# Interface mutations in a minibinder against an Enterobacteriaceae acyltransferase

The target was an acyltransferase from Enterobacteriaceae.

Target sequence: MKTVFAVGSHNEIYELIRSELVTEGRQLLWRSRGLRLLHIVIGILVHRRDNYSVNLDYNMIKQTLKLNNIKQLITMEIPQTYKYDLEQYVKSLPVGNEDLVHTNVIGPFLKCYKFL

Starting minibinder: MLSPEEFGEALKNGNSDVLKAYLDLPEDEALAEIRKYIEVYVKREKEFNFLDVDDVMEEVAEELRRIRREQ

Predicted structure:
Amino acid sequence: MKTVFAVGSHNEIYELIRSELVTEGRQLLWRSRGLRLLHIVIGILVHRRDNYSVNLDYNMIKQTLKLNNIKQLITMEIPQTYKYDLEQYVKSLPVGNEDLVHTNVIGPFLKCYKFL
Amino acid sequence: MLSPEEFGEALKNGNSDVLKAYLDLPEDEALAEIRKYIEVYVKREKEFNFLDVDDVMEEVAEELRRIRREQ
Repeated sequence: MKTVFAVGSHNEIYELIRSELVTEGRQLLWRSRGLRLLHIVIGILVHRRDNYSVNLDYNMIKQTLKLNNIKQLITMEIPQTYKYDLEQYVKSLPVGNEDLVHTNVIGPFLKCYKFL
Repeated sequence: MLSPEEFGEALKNGNSDVLKAYLDLPEDEALAEIRKYIEVYVKREKEFNFLDVDDVMEEVAEELRRIRREQ
């Protein structure tokens, strides 16, 4: 598991995490919402691992998924397609209820301890 | 026959029983019909319109396979 985060492709890491998520009791569209965000975040972190020698592990993914960190990534020098995708995610959050909705979106990832 | 809104709202609320209408079709045909509903609903709804329909269909395919195994 640690090896896939160190050398795995964006898609290999994403599929590993996706395969380990609890699916019971989750609405399919809400799950899709979280998986879309996860996919974008992994893409950014793999880019940074491969181009700036930044270590990548599951804890870094969990921290990056926090809303303040998502918003910070948008302001950083990252590939424009990822920046656009993150902006669209934040735009999907309801005004006045961003933190609550976002917490529900990322909850399954925060509760997953299999990769720590 | 459900409307795209009724179909999408069911999935949003965790009701995957709407997928059971497609159990008699081969998987690729079932997914093609379901995709028509998903495209309409996802593009219409603000909270989901940033989703990639292909990614949503991957989740639909997994759920359809789960339902088939349990039948």

None of these binders was made or assayed, and all structures and binding effects are computed predictions.

## K12M and K46W

Binding was evaluated for K12M with K46W, which was predicted to hurt it relative to the starting design, the initial baseline. In binder helix 1, Met12 packed against target Leu29 and Trp30, which lysine had only grazed, while Trp46 in the loop found no stable partner. Binder Glu47 lost its salt bridge and backbone hydrogen bond to target Arg33, and binder Phe48 left Leu29. These losses may have outweighed new packing by binder residues 12, 50 and 51.

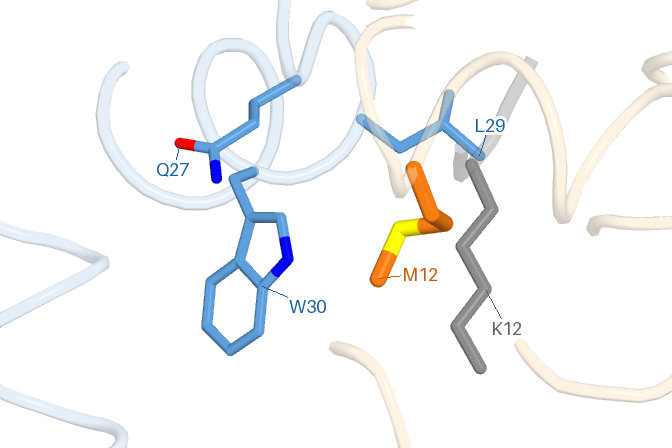
K12M near target Gln27, Leu29 and Trp30, with the old side chain gray, the new one orange and target residues blue. In every panel, a dashed line is a polar contact in that particular model; the discussion ignores those that don't recur across predictions.

## N13T

In the modelled complex, N13T was an affinity-neutral mutation, and it was not retained. Both small polar side chains, in helix 1, merely brushed target Gln27. Binder Leu11 exchanged its packing against target Leu29 for a main-chain hydrogen bond with target Leu28, apparently an even trade.

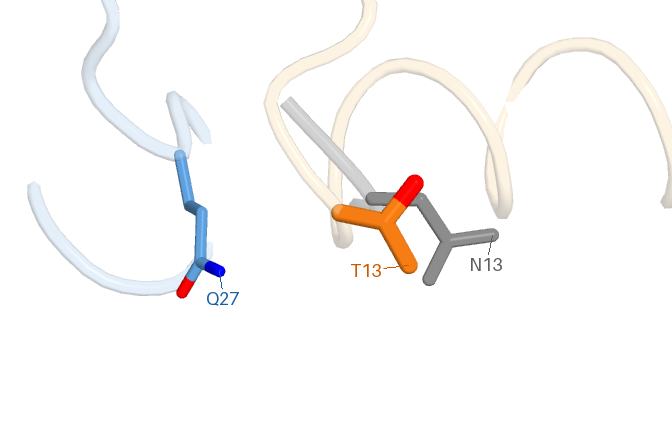
N13T beside target Gln27.

## M57F

With M57F, predicted binding weakened. Neither side chain at this helix 4 position made lasting contact with the target, so the contacts did not explain the decline.

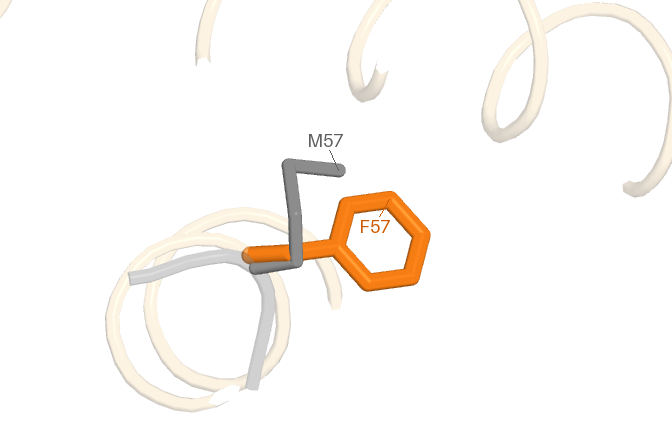
M57F, with no target residue close enough to draw.

## E47Y and V56Q

Introducing E47Y and V56Q made the binder a far looser partner in the prediction, and the candidate could not be placed reliably. Binder Glu47 had held target Arg33 through a salt bridge and a backbone hydrogen bond, while Val56 in helix 4 had rested lightly by target Leu28, Leu29 and Ser32. Either the lost charge or a polar amide beside the leucines could have been responsible.

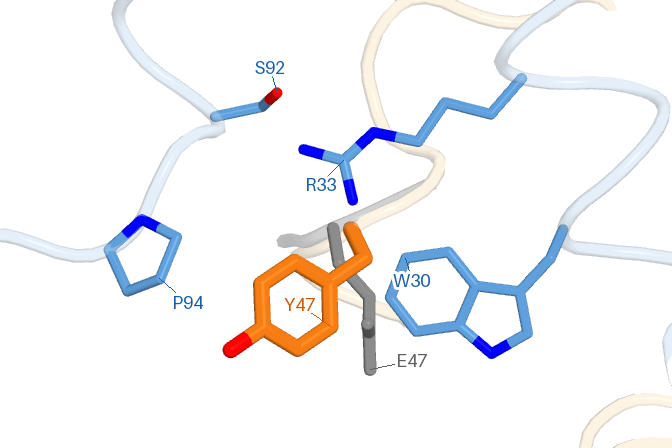
E47Y with target Trp30, Arg33, Ser92 and Pro94.

## P4A and D17E

Carrying P4A and D17E, the computed complex appeared about as stable as the baseline, which was kept. These positions, in binder helices 1 and 2, had no persistent target contact before or after mutation.

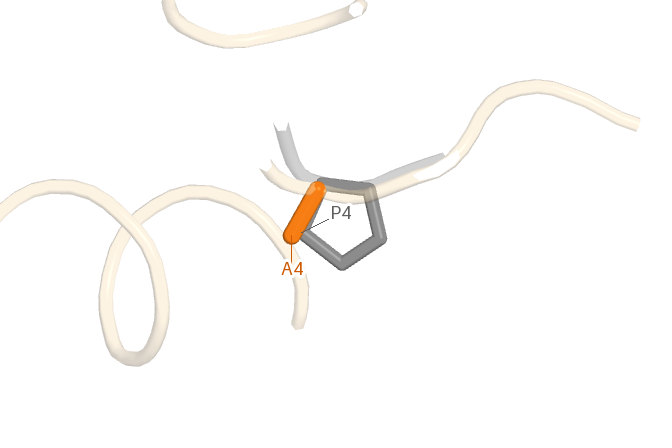
P4A, with no target residue within drawing range.

## E59V

With E59V, the binder's predicted hold on the target was essentially unchanged, and the mutation was not adopted. Glu59 in helix 4 had formed salt bridges with target Arg18 and Arg31 and lain against target Leu28 and Leu35. Valine packed against Leu28 and Arg31, while binder Glu62 took over the bridge to Arg31, which may have compensated.

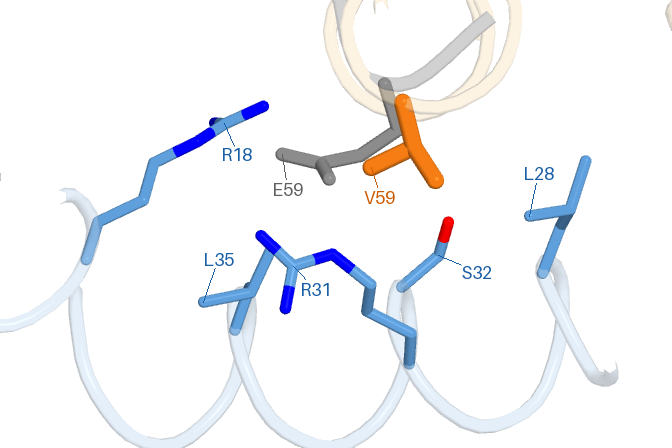
E59V among target Arg18, Leu28, Arg31, Ser32 and Leu35.

## K46N and V60M

Evaluated together, K46N and V60M hurt predicted binding. The binder's Asn46 stayed marginal beside target Ser92, and its Met60 packed against target Leu28 as valine had. Binder Glu58 lost its salt bridge to target Arg18, but the decline could not be assigned to either mutation.

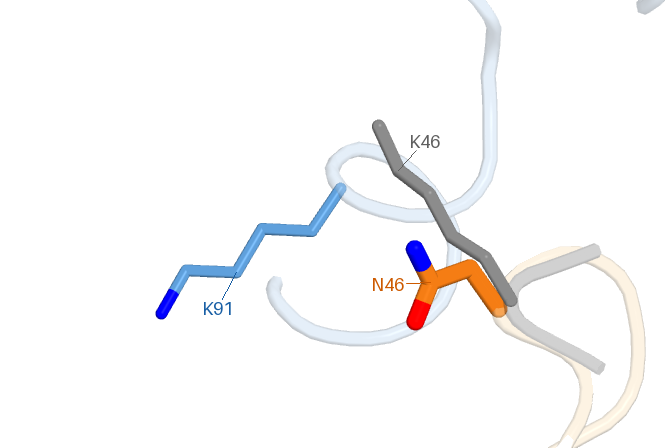
K46N near target Lys91.

## D55W and E58Q

The helix 4 pair D55W and E58Q was computed to reduce affinity. Binder Asp55 had scarcely reached target Arg36, whereas tryptophan spread over target Tyr14, Leu35, Arg36 and His39. Neutral Gln58 removed the binder's like-charge approach to target Glu15, but also its bridge to target Arg18. The salt bridge from binder Glu47 to target Arg33 and the packing of binder Leu11 against target Leu29 disappeared too, suggesting that the new packing did not repay what was lost.

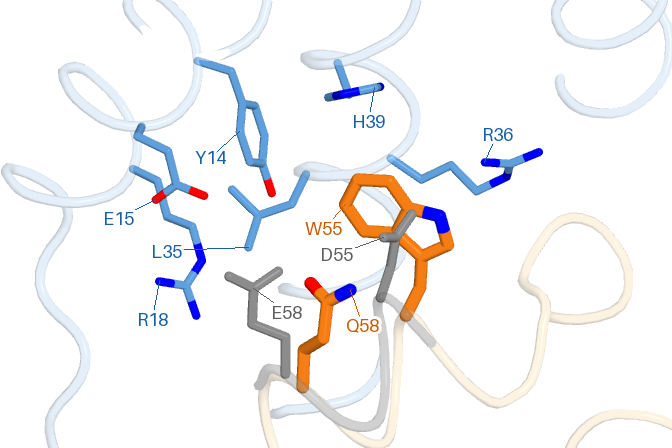
D55W and E58Q with target Tyr14, Glu15, Arg18, Leu35, Arg36 and His39.

## Y41H and L51V

With Y41H and L51V, predicted binding weakened sharply, and no dependable binding mode emerged. Tyr41 in binder helix 3 had lain against target Leu29, and Leu51 in the loop against target Ser32 and Arg36. Both replacements were smaller, and histidine more polar, so either may have undermined this packing.

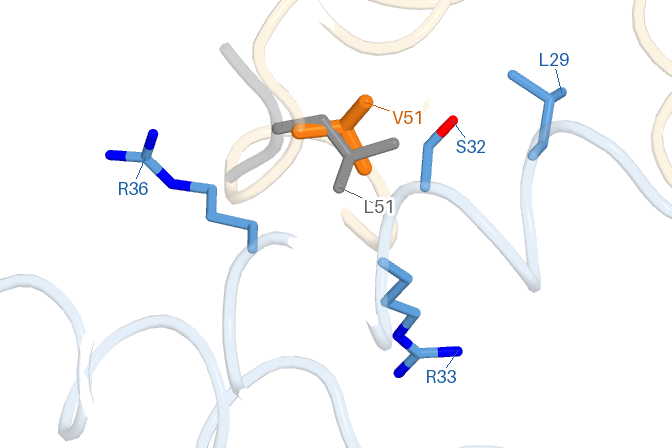
L51V with target Leu29, Ser32, Arg33 and Arg36.

## D55T

Once D55T was introduced, the target was expected to find the binder a looser partner. Threonine packed against target Ser32 and some neighbouring contacts formed, but binder Phe50 left target Ser92 and binder Leu51 left target Arg36. As in the tryptophan candidate, added contact at position 55 brought no benefit, perhaps because aspartate's charge suited the vicinity of Arg36.

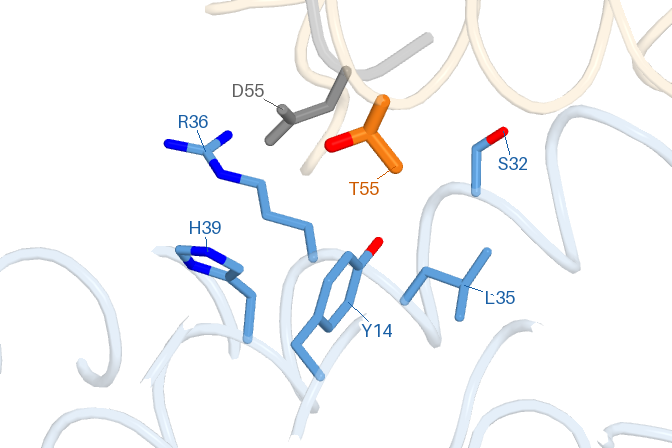
D55T among target Tyr14, Ser32, Leu35, Arg36 and His39.

## L11V and G14L

Carrying L11V and G14L, the modelled complex appeared far less stable than the baseline, and its geometry was uncertain. Binder Leu11 had packed against target Leu29, which valine might not reach. Gly14, in a binder loop skirting target Gln27, may have allowed a turn that leucine could not adopt.

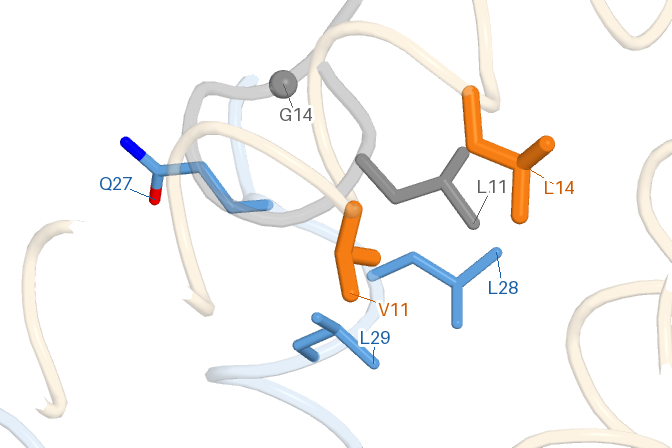
L11V and G14L laid onto the baseline pose, near target Gln27, Leu28 and Leu29.

## G14L and V60D

With G14L and V60D, the binder's predicted hold loosened greatly, leaving no credible arrangement. Aspartate put a charge where binder Val60 had met hydrophobic target Leu28, a plausible penalty. However, G14L was shared with the preceding candidate and could have caused both declines.

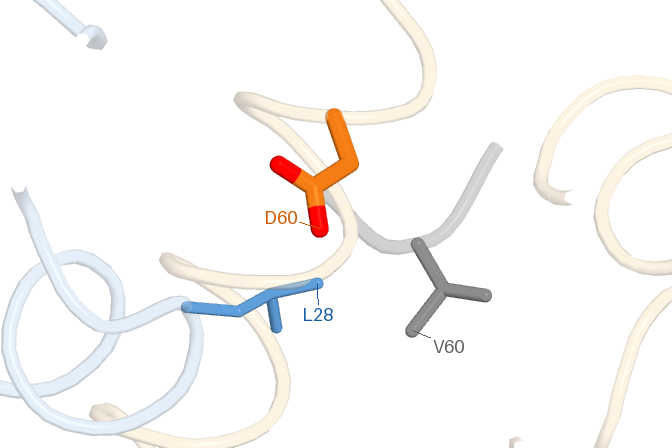
V60D laid onto the baseline pose, beside target Leu28.

## E58K

Binding was evaluated for E58K, which was predicted to help, and this candidate became the baseline. Glu58 in helix 4 had bridged to target Arg18 while lying near the like charge of target Glu15. Lysine reversed the arrangement, bridging to Glu15 and packing against Arg18 despite their shared positive charge. Pairing with Glu15, aided by lysine's long aliphatic stem, seemed the better use of this mixed-charge patch.

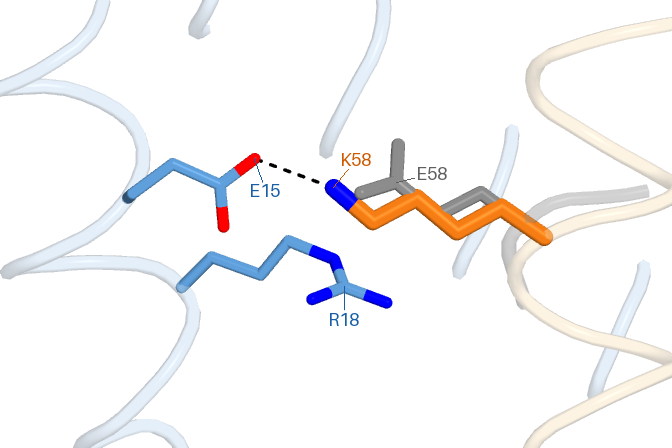
E58K with target Glu15 and Arg18.

## V42W and V60Y

On the E58K baseline, V42W with V60Y was a strongly affinity-reducing change in the prediction, and the binder's placement became unreliable. Binder Val42 in helix 3 and Val60 in helix 4 had only skimmed target Leu29 and Leu28, respectively. Large aromatic rings may have crowded these leucines or disturbed the binder's own fold.

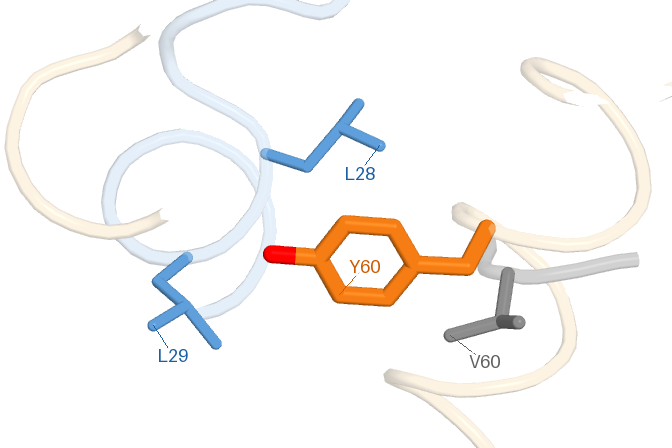
V60Y near target Leu28 and Leu29.

## N13T and F50Y

With N13T and F50Y, predicted binding improved, and both were carried forward. In the binder loop, Tyr50 kept phenylalanine's packing against target Arg36, Gln88, Tyr89 and Ser92, and now hydrogen-bonded to target Arg33, which binder Leu51 also contacted. Binder Thr13 remained peripheral, and Leu11 repeated its shift from target Leu29 to the Leu28 backbone. Since N13T alone had been neutral earlier, F50Y, which added a hydroxyl while preserving the ring, was the likelier contributor.

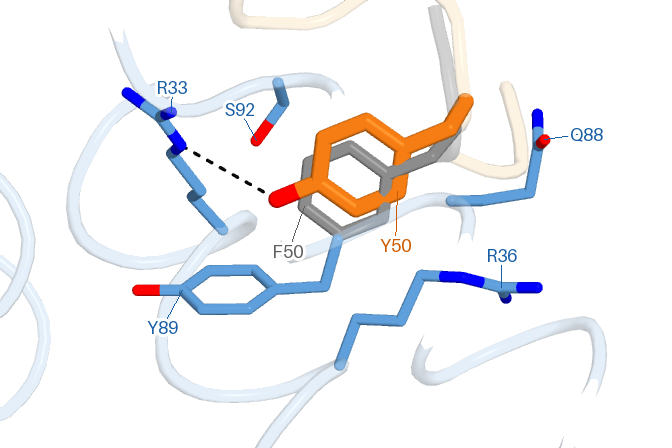
F50Y among target Arg33, Arg36, Gln88, Tyr89 and Ser92.

## L11Y and K12I

Building in L11Y and K12I gave the target a much looser predicted partner. Binder Tyr11 and Ile12 packed against target Leu28 and Leu29, respectively, but the main-chain hydrogen bond to Leu28 was gone. Binder Tyr50 also lost its hydrogen bond to target Arg33 and its packing against target Arg36 and Ser92. Altered bulk in helix 1 may have shifted the binder enough to unseat the loop.

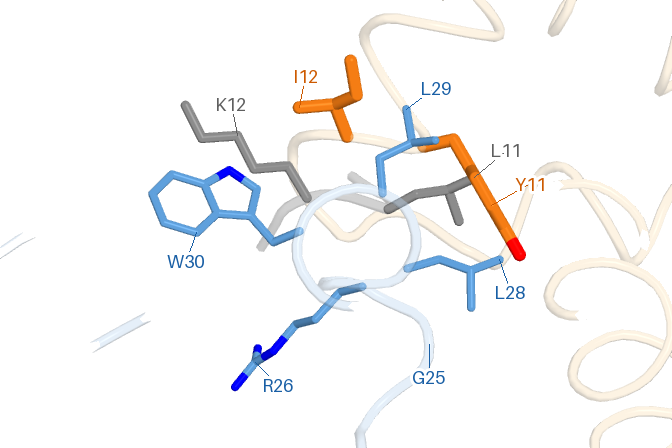
L11Y and K12I with target Gly25, Arg26, Leu28, Leu29 and Trp30.

## Y37M and E39R

Carrying Y37M and E39R, the computed complex appeared more stable than the baseline and replaced it. Neither helix 3 position engaged the target steadily, before or after. Binder Ser16 gained a hydrogen bond to the backbone of target Gly25, so the effect may have been indirect, but its cause remained unclear.

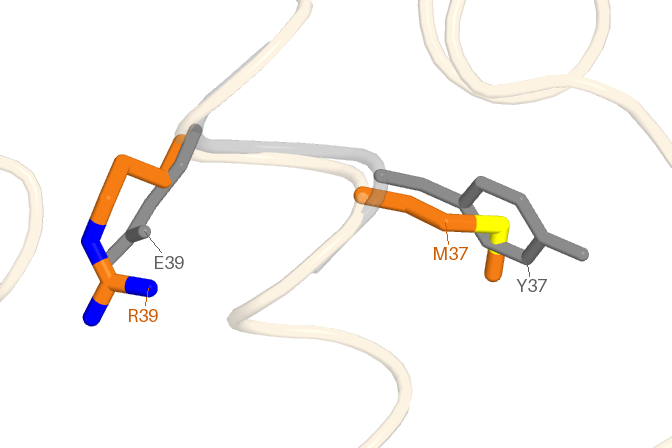
Y37M and E39R, with no target residue near enough to show.

## A10G and S16T

With A10G and S16T, the binder's predicted hold tightened, and both mutations were kept. Position 10 in helix 1 had no lasting contact either way, and Thr16 in helix 2 gave up serine's hydrogen bond to target Gly25. Binder Leu11 regained target Leu29, while binder Lys46 hydrogen-bonded to the backbone of target Lys91 and packed against target Ser92. These gains apparently also outweighed the loss of binder Glu47's salt bridge to target Arg33 and of binder Leu51's contact with target Arg36. Neither mutation could be credited alone.

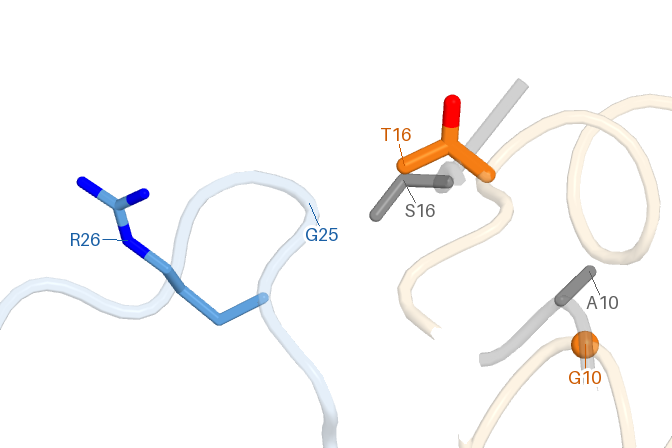
S16T and A10G with target Gly25 and Arg26.

## L19F and L51R

Binding was evaluated for L19F with L51R, which was predicted to hurt it severely and yielded no trustworthy complex. Leu19 in binder helix 2 had lacked stable target contact, whereas binder Leu51 had packed against target Ser32 and Arg33. Arginine there would probably be repelled by target Arg33 and Arg36, although an effect of Phe19 on the binder's fold could not be excluded.

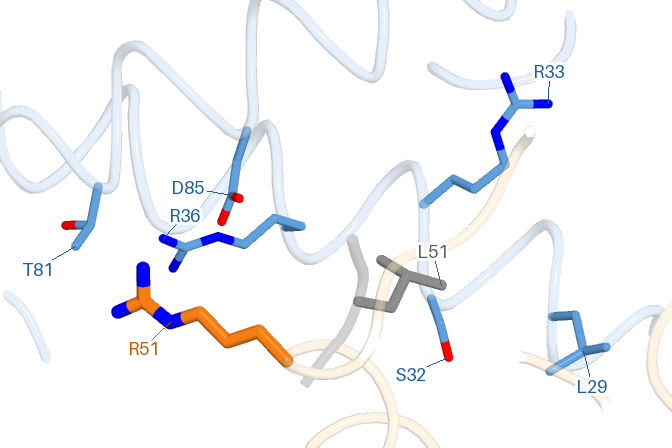
L51R laid onto the baseline pose, with target Leu29, Ser32, Arg33, Arg36, Thr81 and Asp85.

## The design combining A10G, N13T, S16T, Y37M, E39R, F50Y and E58K

The best design was the baseline reached with A10G and S16T. It was predicted to bind far better than the starting design, through a confidently modelled interface.

Final sequence: MLSPEEFGEGLKTGNTDVLKAYLDLPEDEALAEIRKMIRVYVKREKEFNYLDVDDVMKEVAEELRRIRREQ

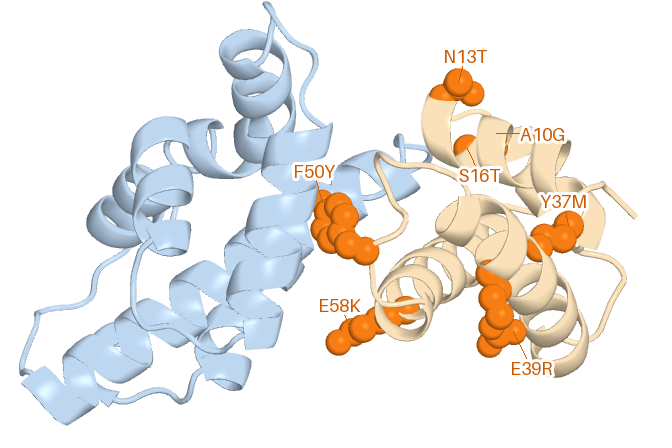
The whole final complex, with the target pale blue, the binder pale orange and side chains that differ from the start as orange spheres.

The predictions favored closely fitted hydrophobic cover for target Leu28 and Leu29. Binder Leu11, Tyr41 and Phe48 gathered around Leu29, while Leu28 received a main-chain hydrogen bond from Leu11 and packing from binder Glu63.

In the binder loop, they favored Lys46 against target Lys91 and Ser92, a backbone hydrogen bond from Glu47 to target Arg33, and leucine at 51 against target Ser32 and Arg33. Position 50 suited an aromatic ring, probably tyrosine, which finally packed against target Asp85, Gln88 and Tyr89 without its earlier hydrogen bond. Along helix 4, they favored complementary charges: lysine at 58 for target Glu15, glutamates at 59 and 62 for target Arg18, and Glu59 also for target Arg31, although valine was tolerated at 59.

The predictions disfavored threonine at binder position 55 and phenylalanine at 57. They also disfavored candidates that resized binder Leu11, replaced Gly14, Tyr41, Lys46, Glu47 or Val60, or shortened or charged Leu51, though each of those mutations was examined only alongside another. Larger side chains that gained local packing while established contacts were lost were likewise predicted to weaken binding.